# Substitutions in a minibinder against 7-carboxy-7-deazaguanine synthase

The target was 7-carboxy-7-deazaguanine synthase from Bacteria candidate phyla.

Target sequence: MCPRGRAPSPARPAPALPAPGPGPLRVSEVFASIQGEGPSAGTPSVFVRLQGCAVGCAWCDTKYSWNAAGGRATTLDALLAEVKAGAASNVVVTGGEPLEHPALGPLVAGLKGLGLRVEVETAGTELPPPVAVDQWNVSLKLAHSGVPEARRLRPAAIARFRDLGAWFKFVVGAEQDVDEVLLIQARYGLPSARVLLMPLGMRREEQEALMPAVVEWCRRHGFRFSPRLHILLWGPRRGV

Starting binder sequence: MSKKEELTDKEIEEATEKILSEGEKFKNFEKFYKKFKEELSGTPEATIEKRKAKIEQIYLDMMFGSR

Here is the predicted structure of the unmutated complex.
């Protein structure tokens, strides 16, 4: 079993990592920051950004062939120890797409075994594994992303996340984006209290300019407003 | 950029951050990708193309997605 860190860990021997991770667990980064989006915005968190699956398969080769060279290999136990050392009670598992990682379920179970609260950030395009995630953050892409609808809106997955009580975040930049959110909400029965609108824009100035309109759209339709605090603070920078 | 045969994740992130910080709006990933290749003029196009899926992932994540 993964190490069950109790309060301050004594100086454990730092084993020379006895072996690279055994296969599918690759990590782009682990860092401490605050959650910038969603109902938990402002919460101190350790972020675990998973890298794509290292095992090549036919359906993965165009999407993940480059990921085999990216990130670092690790074991579940080593990753759990690294997260524990980050000293936060909330963990956000993110990445490219965590649902595509076969290790997601074991990772979440291990984190919960350490007594941590676990959020997962996902595009919501695959069914979640049967693990007890405390907060599913589902960022459905809209047409303005340029991603074909069949890739970004998967009915079975959306319905499953709805039934799990997920939070649905939508990046919006114009009235037509909000009209699209309304159609998605109606189509899949998303509760208004679980729909969040976030301002489009990768610069603080763009976010600030759009925020009043996004707030008004939320008021009009009974949706929640979500900031993107990290963009207001640091722009489109990763690792912060 | 260097004449590497492999474009690293860090190099992709840095170039994407730079481009998105400049305020140009892109209608879709392909328009962004054209700018991305211009930004990395010292890197062979074939080398960049090998990472296109990763570049798209990072672009979409930053623009529309997950923290």
């Amino acid at each position: 079993m993964c190490p069950r860190g109790r309060a301050p860990s004594p100086a454990r021997p730092a084993p020379a990592l006895p072996a690279p991770g055994p296969g599918p667990l690759r990590v782009s980064e682990v860092f401490a920051s605050i959650q910038g989006e969603g109902p938990s915005a402002g919460t101190p968190s350790v972020f675990v950004r998973l890298q794509g699956c290292a095992v090549g398969c036919a359906w993965c080769d165009t999407k993940y062939s480059w990921n085999a060279a990216g990130g670092r290999a690790t074991t579940l136990d080593a990753l759990l120890a690294e997260v524990k050392a980050g000293a936060a009670s909330n963990v956000v598992v993110t990445g490219g797409e965590p649902l595509e990682h076969p290790a997601l379920g074991p990772l979440v179970a291990g984190l919960k075994g350490l007594g941590l609260r676990v959020e997962v950030e996902t595009a919501g395009t695959e069914l979640p594994p049967p693990v007890a995630v405390d907060q599913w953050n589902v960022s459905l892409k809209l047409a303005h992303s340029g991603v074909p609808e069949a890739r970004r809106l998967r009915p079975a997955a959306i319905a499953r996340f709805r039934d799990l009580g997920a939070w649905f975040k939508f990046v919006v930049g114009a009235e037509q984006d909000v009209d699209e959110v309304l159609l998605i909400q109606a189509r899949y029965g998303l509760p208004s209290a679980r729909v969040l609108l976030m301002p489009l824009g990768m610069r603080r100035e763009e976010q600030e300019a759009l925020m009043p309109a996004v707030v008004e759209w939320c008021r009009r339709h009974g949706f929640r407003f979500s900031p993107r605090l990290h963009i207001l603070l640091w722009g489109p920078r990763r690792g912060v | 950029m260097s004449k590497k045969e492999e474009l690293t994740d860090k190099e992709i992130e840095e170039a994407t951050e730079k481009i998105l910080s400049e305020g140009e709006k892109f209608k879709n990933f392909e328009k962004f990708y054209k700018k991305f290749k211009e930004e990395l003029s010292g890197t062979p196009e074939a080398t960049i193309e090998k990472r296109k899926a990763k570049i798209e992932q990072i672009y979409l994540d930053m623009m529309f997605g997950s923290r």

All structures and changes in binding described here were computed, and none was measured.

## Helix 1 beside target residues 236 to 238

The substitution E17W was expected to weaken the complex with the target. In helix 1 of the binder, E17 had rested against target R237 and hydrogen-bonded to the backbone of R238, whereas tryptophan packed and bonded at target P236. Despite some new contacts elsewhere, binder L20 lost P236, and binder M62 and M63 lost their backbone hydrogen bonds to target R228. The bulky ring may have shifted the binder's seating, and the starting design remained the incumbent.

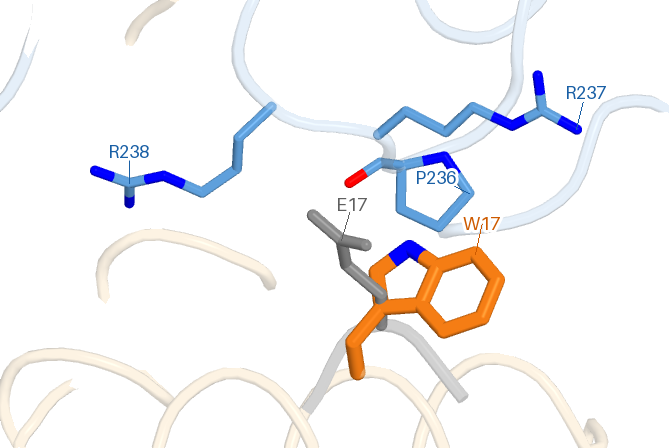
E17W beside target P236, R237 and R238, with the old side chain in gray, the new one in orange and target residues in blue. Here and below, any dashes link polar atoms that lie close in one sampled model; the text follows the consensus of the predictions, so the two can differ.

For S21G, the prediction was, in short, likely better binding. Both serine and glycine only grazed target R203 and P236, but binder M62 gained packing against target M202. Although glycine usually costs helix stability, removing the side chain may have let the surfaces settle together. This design became the incumbent.

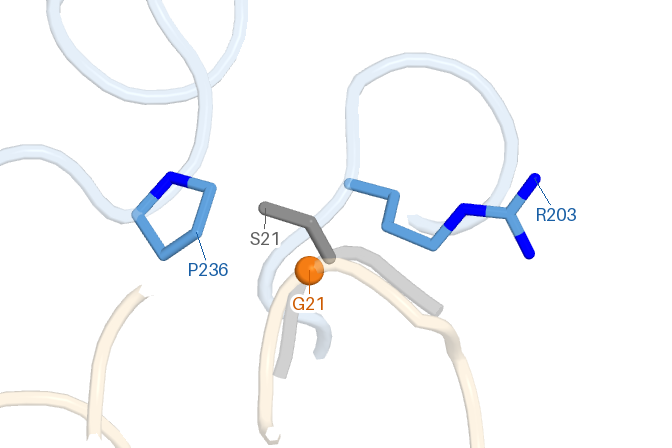
S21G beside target R203 and P236.

With E17L, the modelled binder appeared to hold the target less tightly. Leucine lay against target P236, R237 and R238, but its nonpolar side chain could not replace glutamate's hydrogen bond to the R238 backbone. Bonds from binder K54 to target Q51 and from binder M63 to target R228 also disappeared. Both replacements of E17 thus gave up the R238 bond, suggesting that it mattered more than added hydrophobic surface. Glutamate was retained.

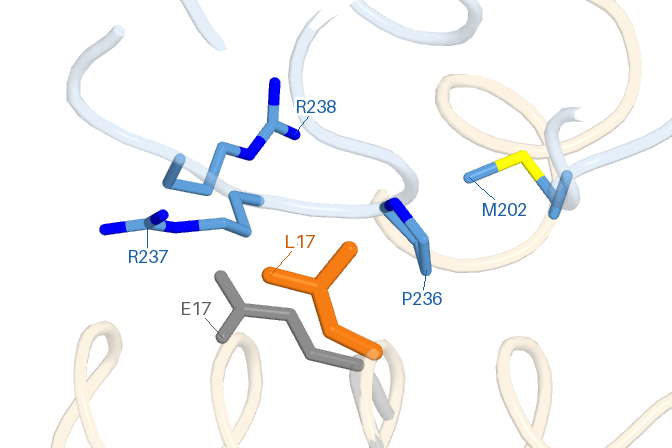
E17L with target M202, P236, R237 and R238.

## Helix 3 and the loop after helix 1

K50D was expected to weaken the complex greatly. Binder K50, in helix 3, had touched target W66 in the starting design but had no consistent partner in the incumbent. With aspartate, the binder could not be placed reliably, so no contacts explain the result. Repulsion from the nearby target D61 is one possibility, and aspartate's poor fit in helices is another. The substitution was discarded.

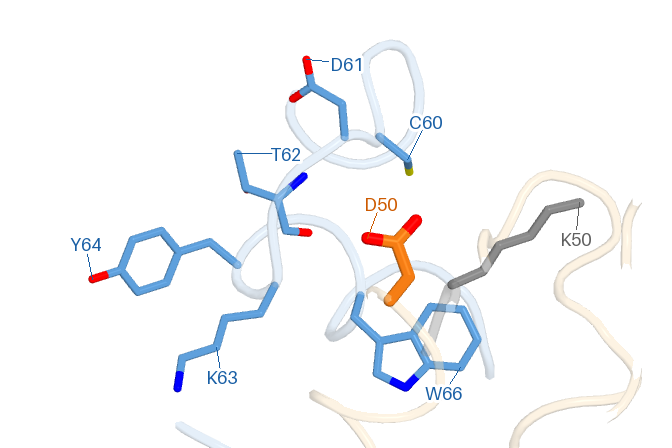
K50D with target D61, K63, Y64 and W66 among its neighbours.

The prediction for K27E, in brief, was likely no change in binding. This binder loop residue only brushed target H144 as either lysine or glutamate, which may explain why a charge reversal was tolerated. The incumbent stood.

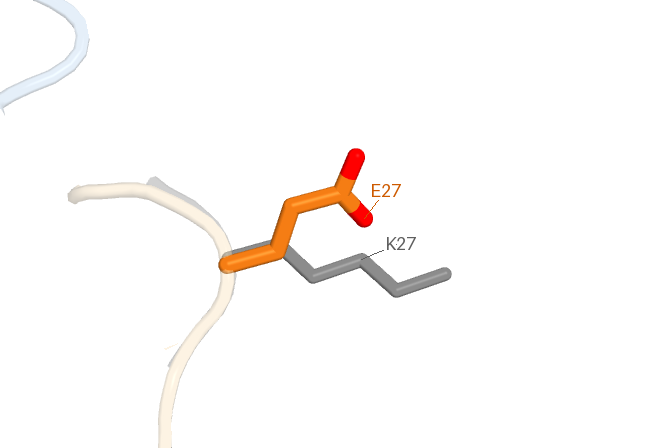
K27E, with no target residue close enough to be drawn.

## Helix 1 opposite target R238 and M202

With E13N, the binder was predicted to bind more tightly. Binder E13 had formed a salt bridge with target R238; asparagine made a hydrogen bond in its place and preserved the packing. Binder R51 also gained contact with target A69. A salt bridge is not automatically the better interaction, and here the shorter side chain may have suited the distance to the arginine. E13N joined S21G in the incumbent.

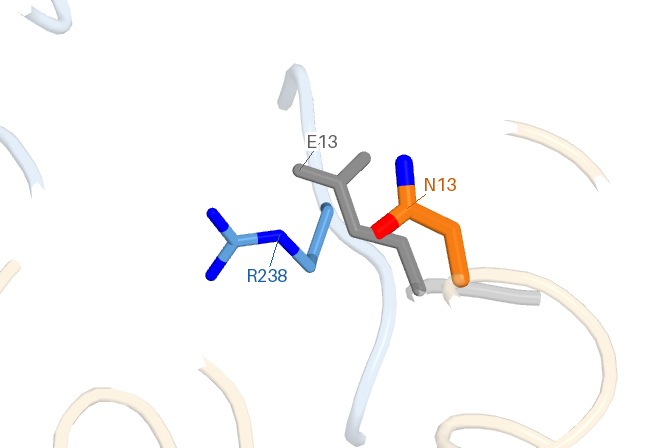
E13N beside target R238.

L20Y was expected to weaken the complex. Tyrosine met the same target residues as leucine, M202 and P236, while binder M63 gained target L200 and binder F64 lost target V171. These changes offer no clear explanation, although a larger, more polar ring may fit this nonpolar patch less well. Leucine stayed.

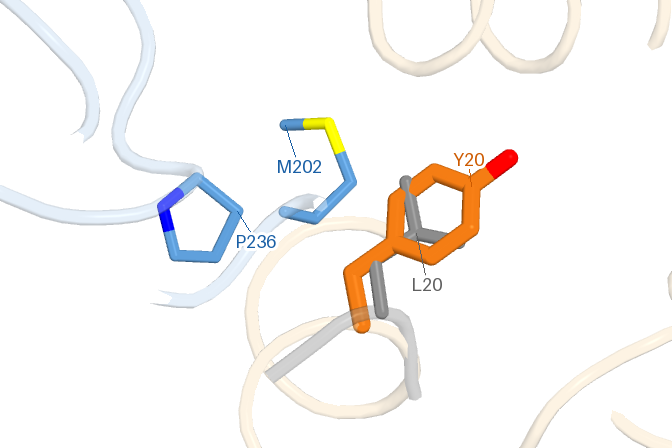
L20Y beside target M202 and P236.

For N13D, the computed verdict was likely no change in binding. Aspartate kept the packing against target R238 and turned asparagine's hydrogen bond back into a salt bridge. Since aspartate matched asparagine, which had outperformed glutamate, length probably mattered more than charge at this position. The incumbent kept N13.

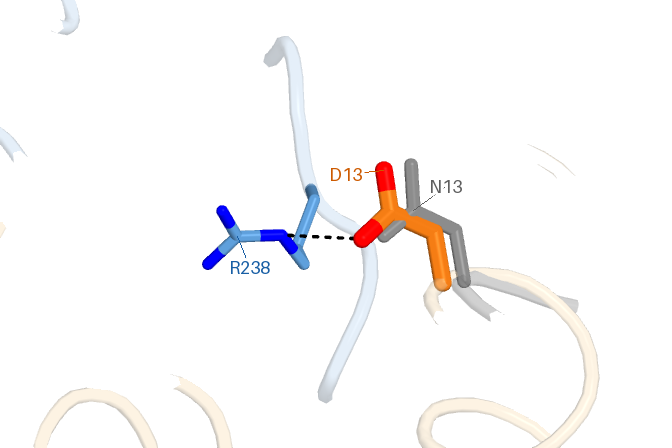
N13D beside target R238.

## Along helix 3 toward target G95 and G96

With A46E, the modelled binder appeared to bind just as tightly. Neither alanine nor glutamate made lasting contact with the target from this helix 3 position. Binder R51 lost a hydrogen bond to the backbone of target A69 at no evident cost. The substitution was not carried forward.

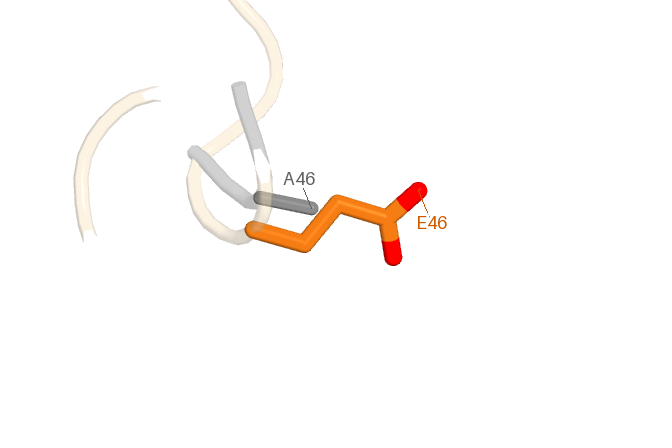
A46E, with no target residue near enough to be shown.

D61A was expected to leave the strength of the complex unchanged. Binder D61 had formed a salt bridge with target R238 in the starting design, but in the incumbent it only skimmed G95, G96, R228 and R238. Alanine retained just the glancing contact with R228, and the bond from binder R51 to target A69 was again lost. The carboxylate apparently contributed little by this stage, and the incumbent was unaltered.

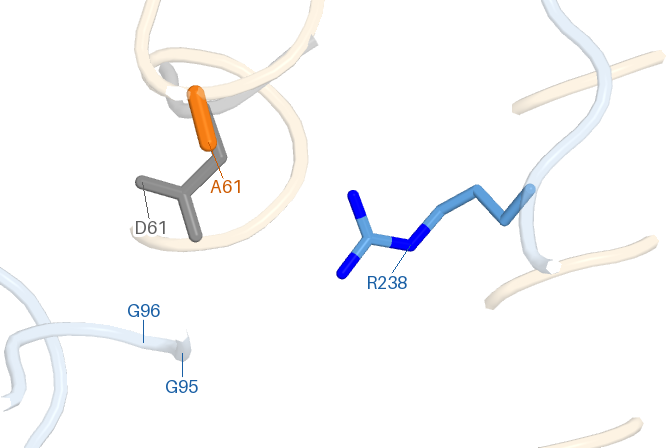
Binder D61A with target G95, G96 and R238.

In short, Q57M was predicted to make no real difference to binding. Methionine lay against target G96 as glutamine had, although binder R51 lost its packing with target A69. The two side chains are similar in length, so this contact may depend on shape more than polarity. Q57 was kept.

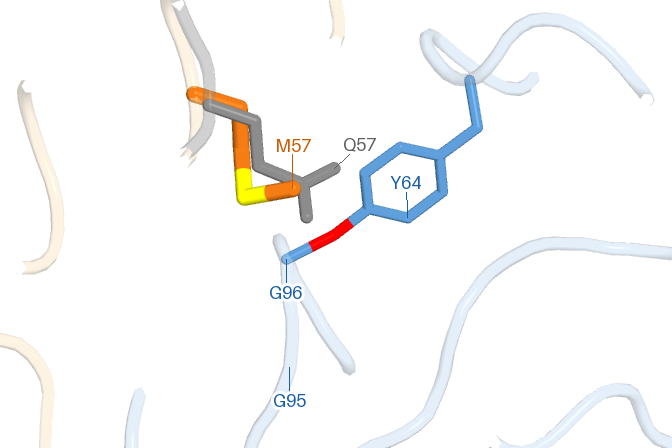
Q57M with target Y64, G95 and G96.

## Helix 1 opposite target R203

With G21Y, the binder appeared in the prediction to bind far less tightly. Where glycine had scarcely reached target R203 and P236, tyrosine packed against both and made a backbone hydrogen bond to R203. Binder D61 also regained its salt bridge with target R238. However, helix 3 lost the bond from R51 to the backbone of target A69, along with the packing of I58 against target R238 and of M62 against target M202.

The ring probably acted as a wedge, gaining local contacts at the expense of the wider interface. This reading agrees with the earlier preference for glycine over serine, and G21 remained.

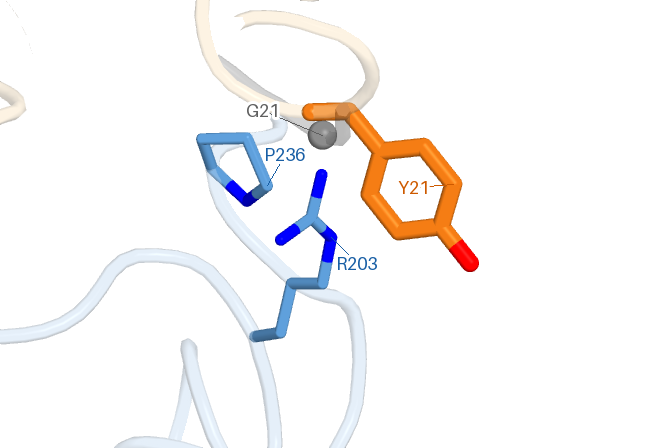
G21Y beside target R203 and P236.

## Helix 3 near target Q51 and W66, and helix 2

K54Q was expected to strengthen the complex. Binder K54 had hydrogen-bonded to target Q51; glutamine preserved that bond and added packing against target W66, although binder F64 lost contact with target V171. The shorter, neutral amide may have been better able to serve both the polar partner and the aromatic ring. This design became the incumbent.

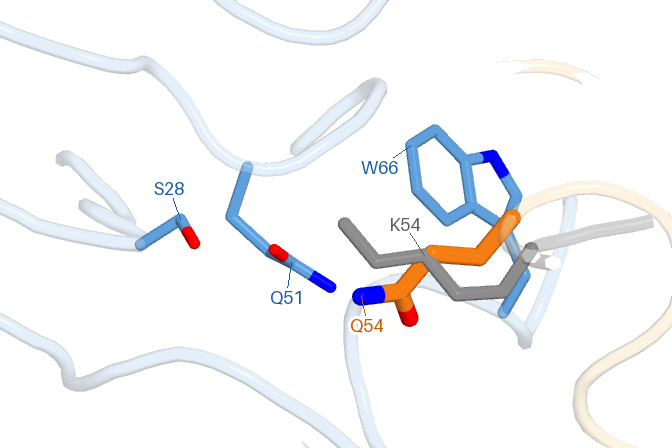
K54Q with target S28, Q51 and W66.

For K31S, the prediction amounted to likely no change in binding. Neither lysine nor serine engaged the target consistently from this position in helix 2, so there was presumably little to gain or lose. The substitution was not adopted.

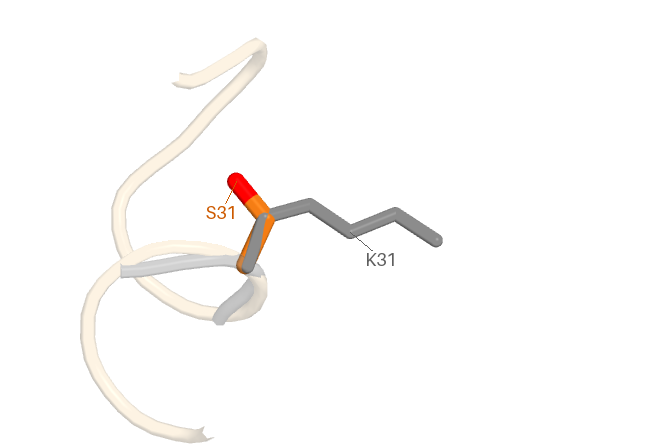
K31S, with no target residue within drawing range.

With R51L, the modelled binder appeared to bind less tightly. Binder R51 had rested against target A69, whereas leucine met target N67. Binder F64 recovered target V171, but the hydrogen bonds from binder N13 to target R238 and from binder Q54 to target Q51 were lost, as was the packing of binder I58 against R238. Arginine's reach may have helped to hold both helices in position, and it was retained.

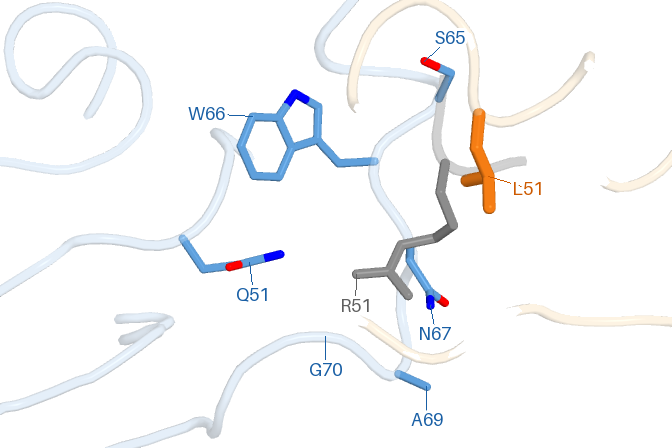
Binder R51L with target Q51, W66, N67 and A69 among its neighbours.

## The interface as a whole

The best design combined E13N, S21G and K54Q, and was predicted to bind far better than the starting design.

Final binder sequence: MSKKEELTDKEINEATEKILGEGEKFKNFEKFYKKFKEELSGTPEATIEKRKAQIEQIYLDMMFGSR

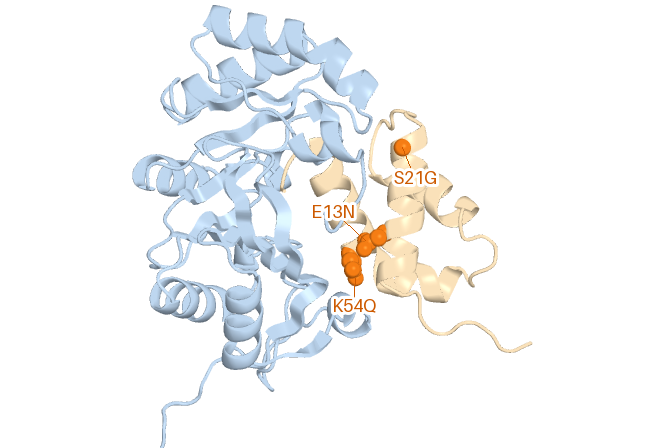
The final complex, with the target in pale blue, the binder in pale orange and the side chains changed by E13N, S21G and K54Q as orange spheres.

Much of the modelled interface lay at the binder's C-terminal end, where the side-chain requirements went untested. Binder E56 formed a salt bridge with target R151, and L60 met target V147. M62 and M63 packed against target M202 and made backbone hydrogen bonds to R228, while F64 sat among target K141, H144, S145 and L200. Binder R67 formed a hydrogen-bond network that included target S33 and H230.

In the binder's helix 1, the predictions favored a short polar residue at position 13, either asparagine or aspartate, facing target R238. They also favored glutamate at 17 to bond with the R238 backbone, leucine at 20 against target M202 and P236, and glycine at 21. In helix 3, they favored lysine at 50, arginine at 51 reaching target A69, and glutamine at 54 engaging target Q51 and W66. Binder positions 27, 31, 46, 57 and 61 each tolerated the one substitution tried. The predictions argued against tryptophan or leucine at 17, tyrosine at 20 and leucine at 51, and most strongly against a bulky ring at 21 or aspartate at 50.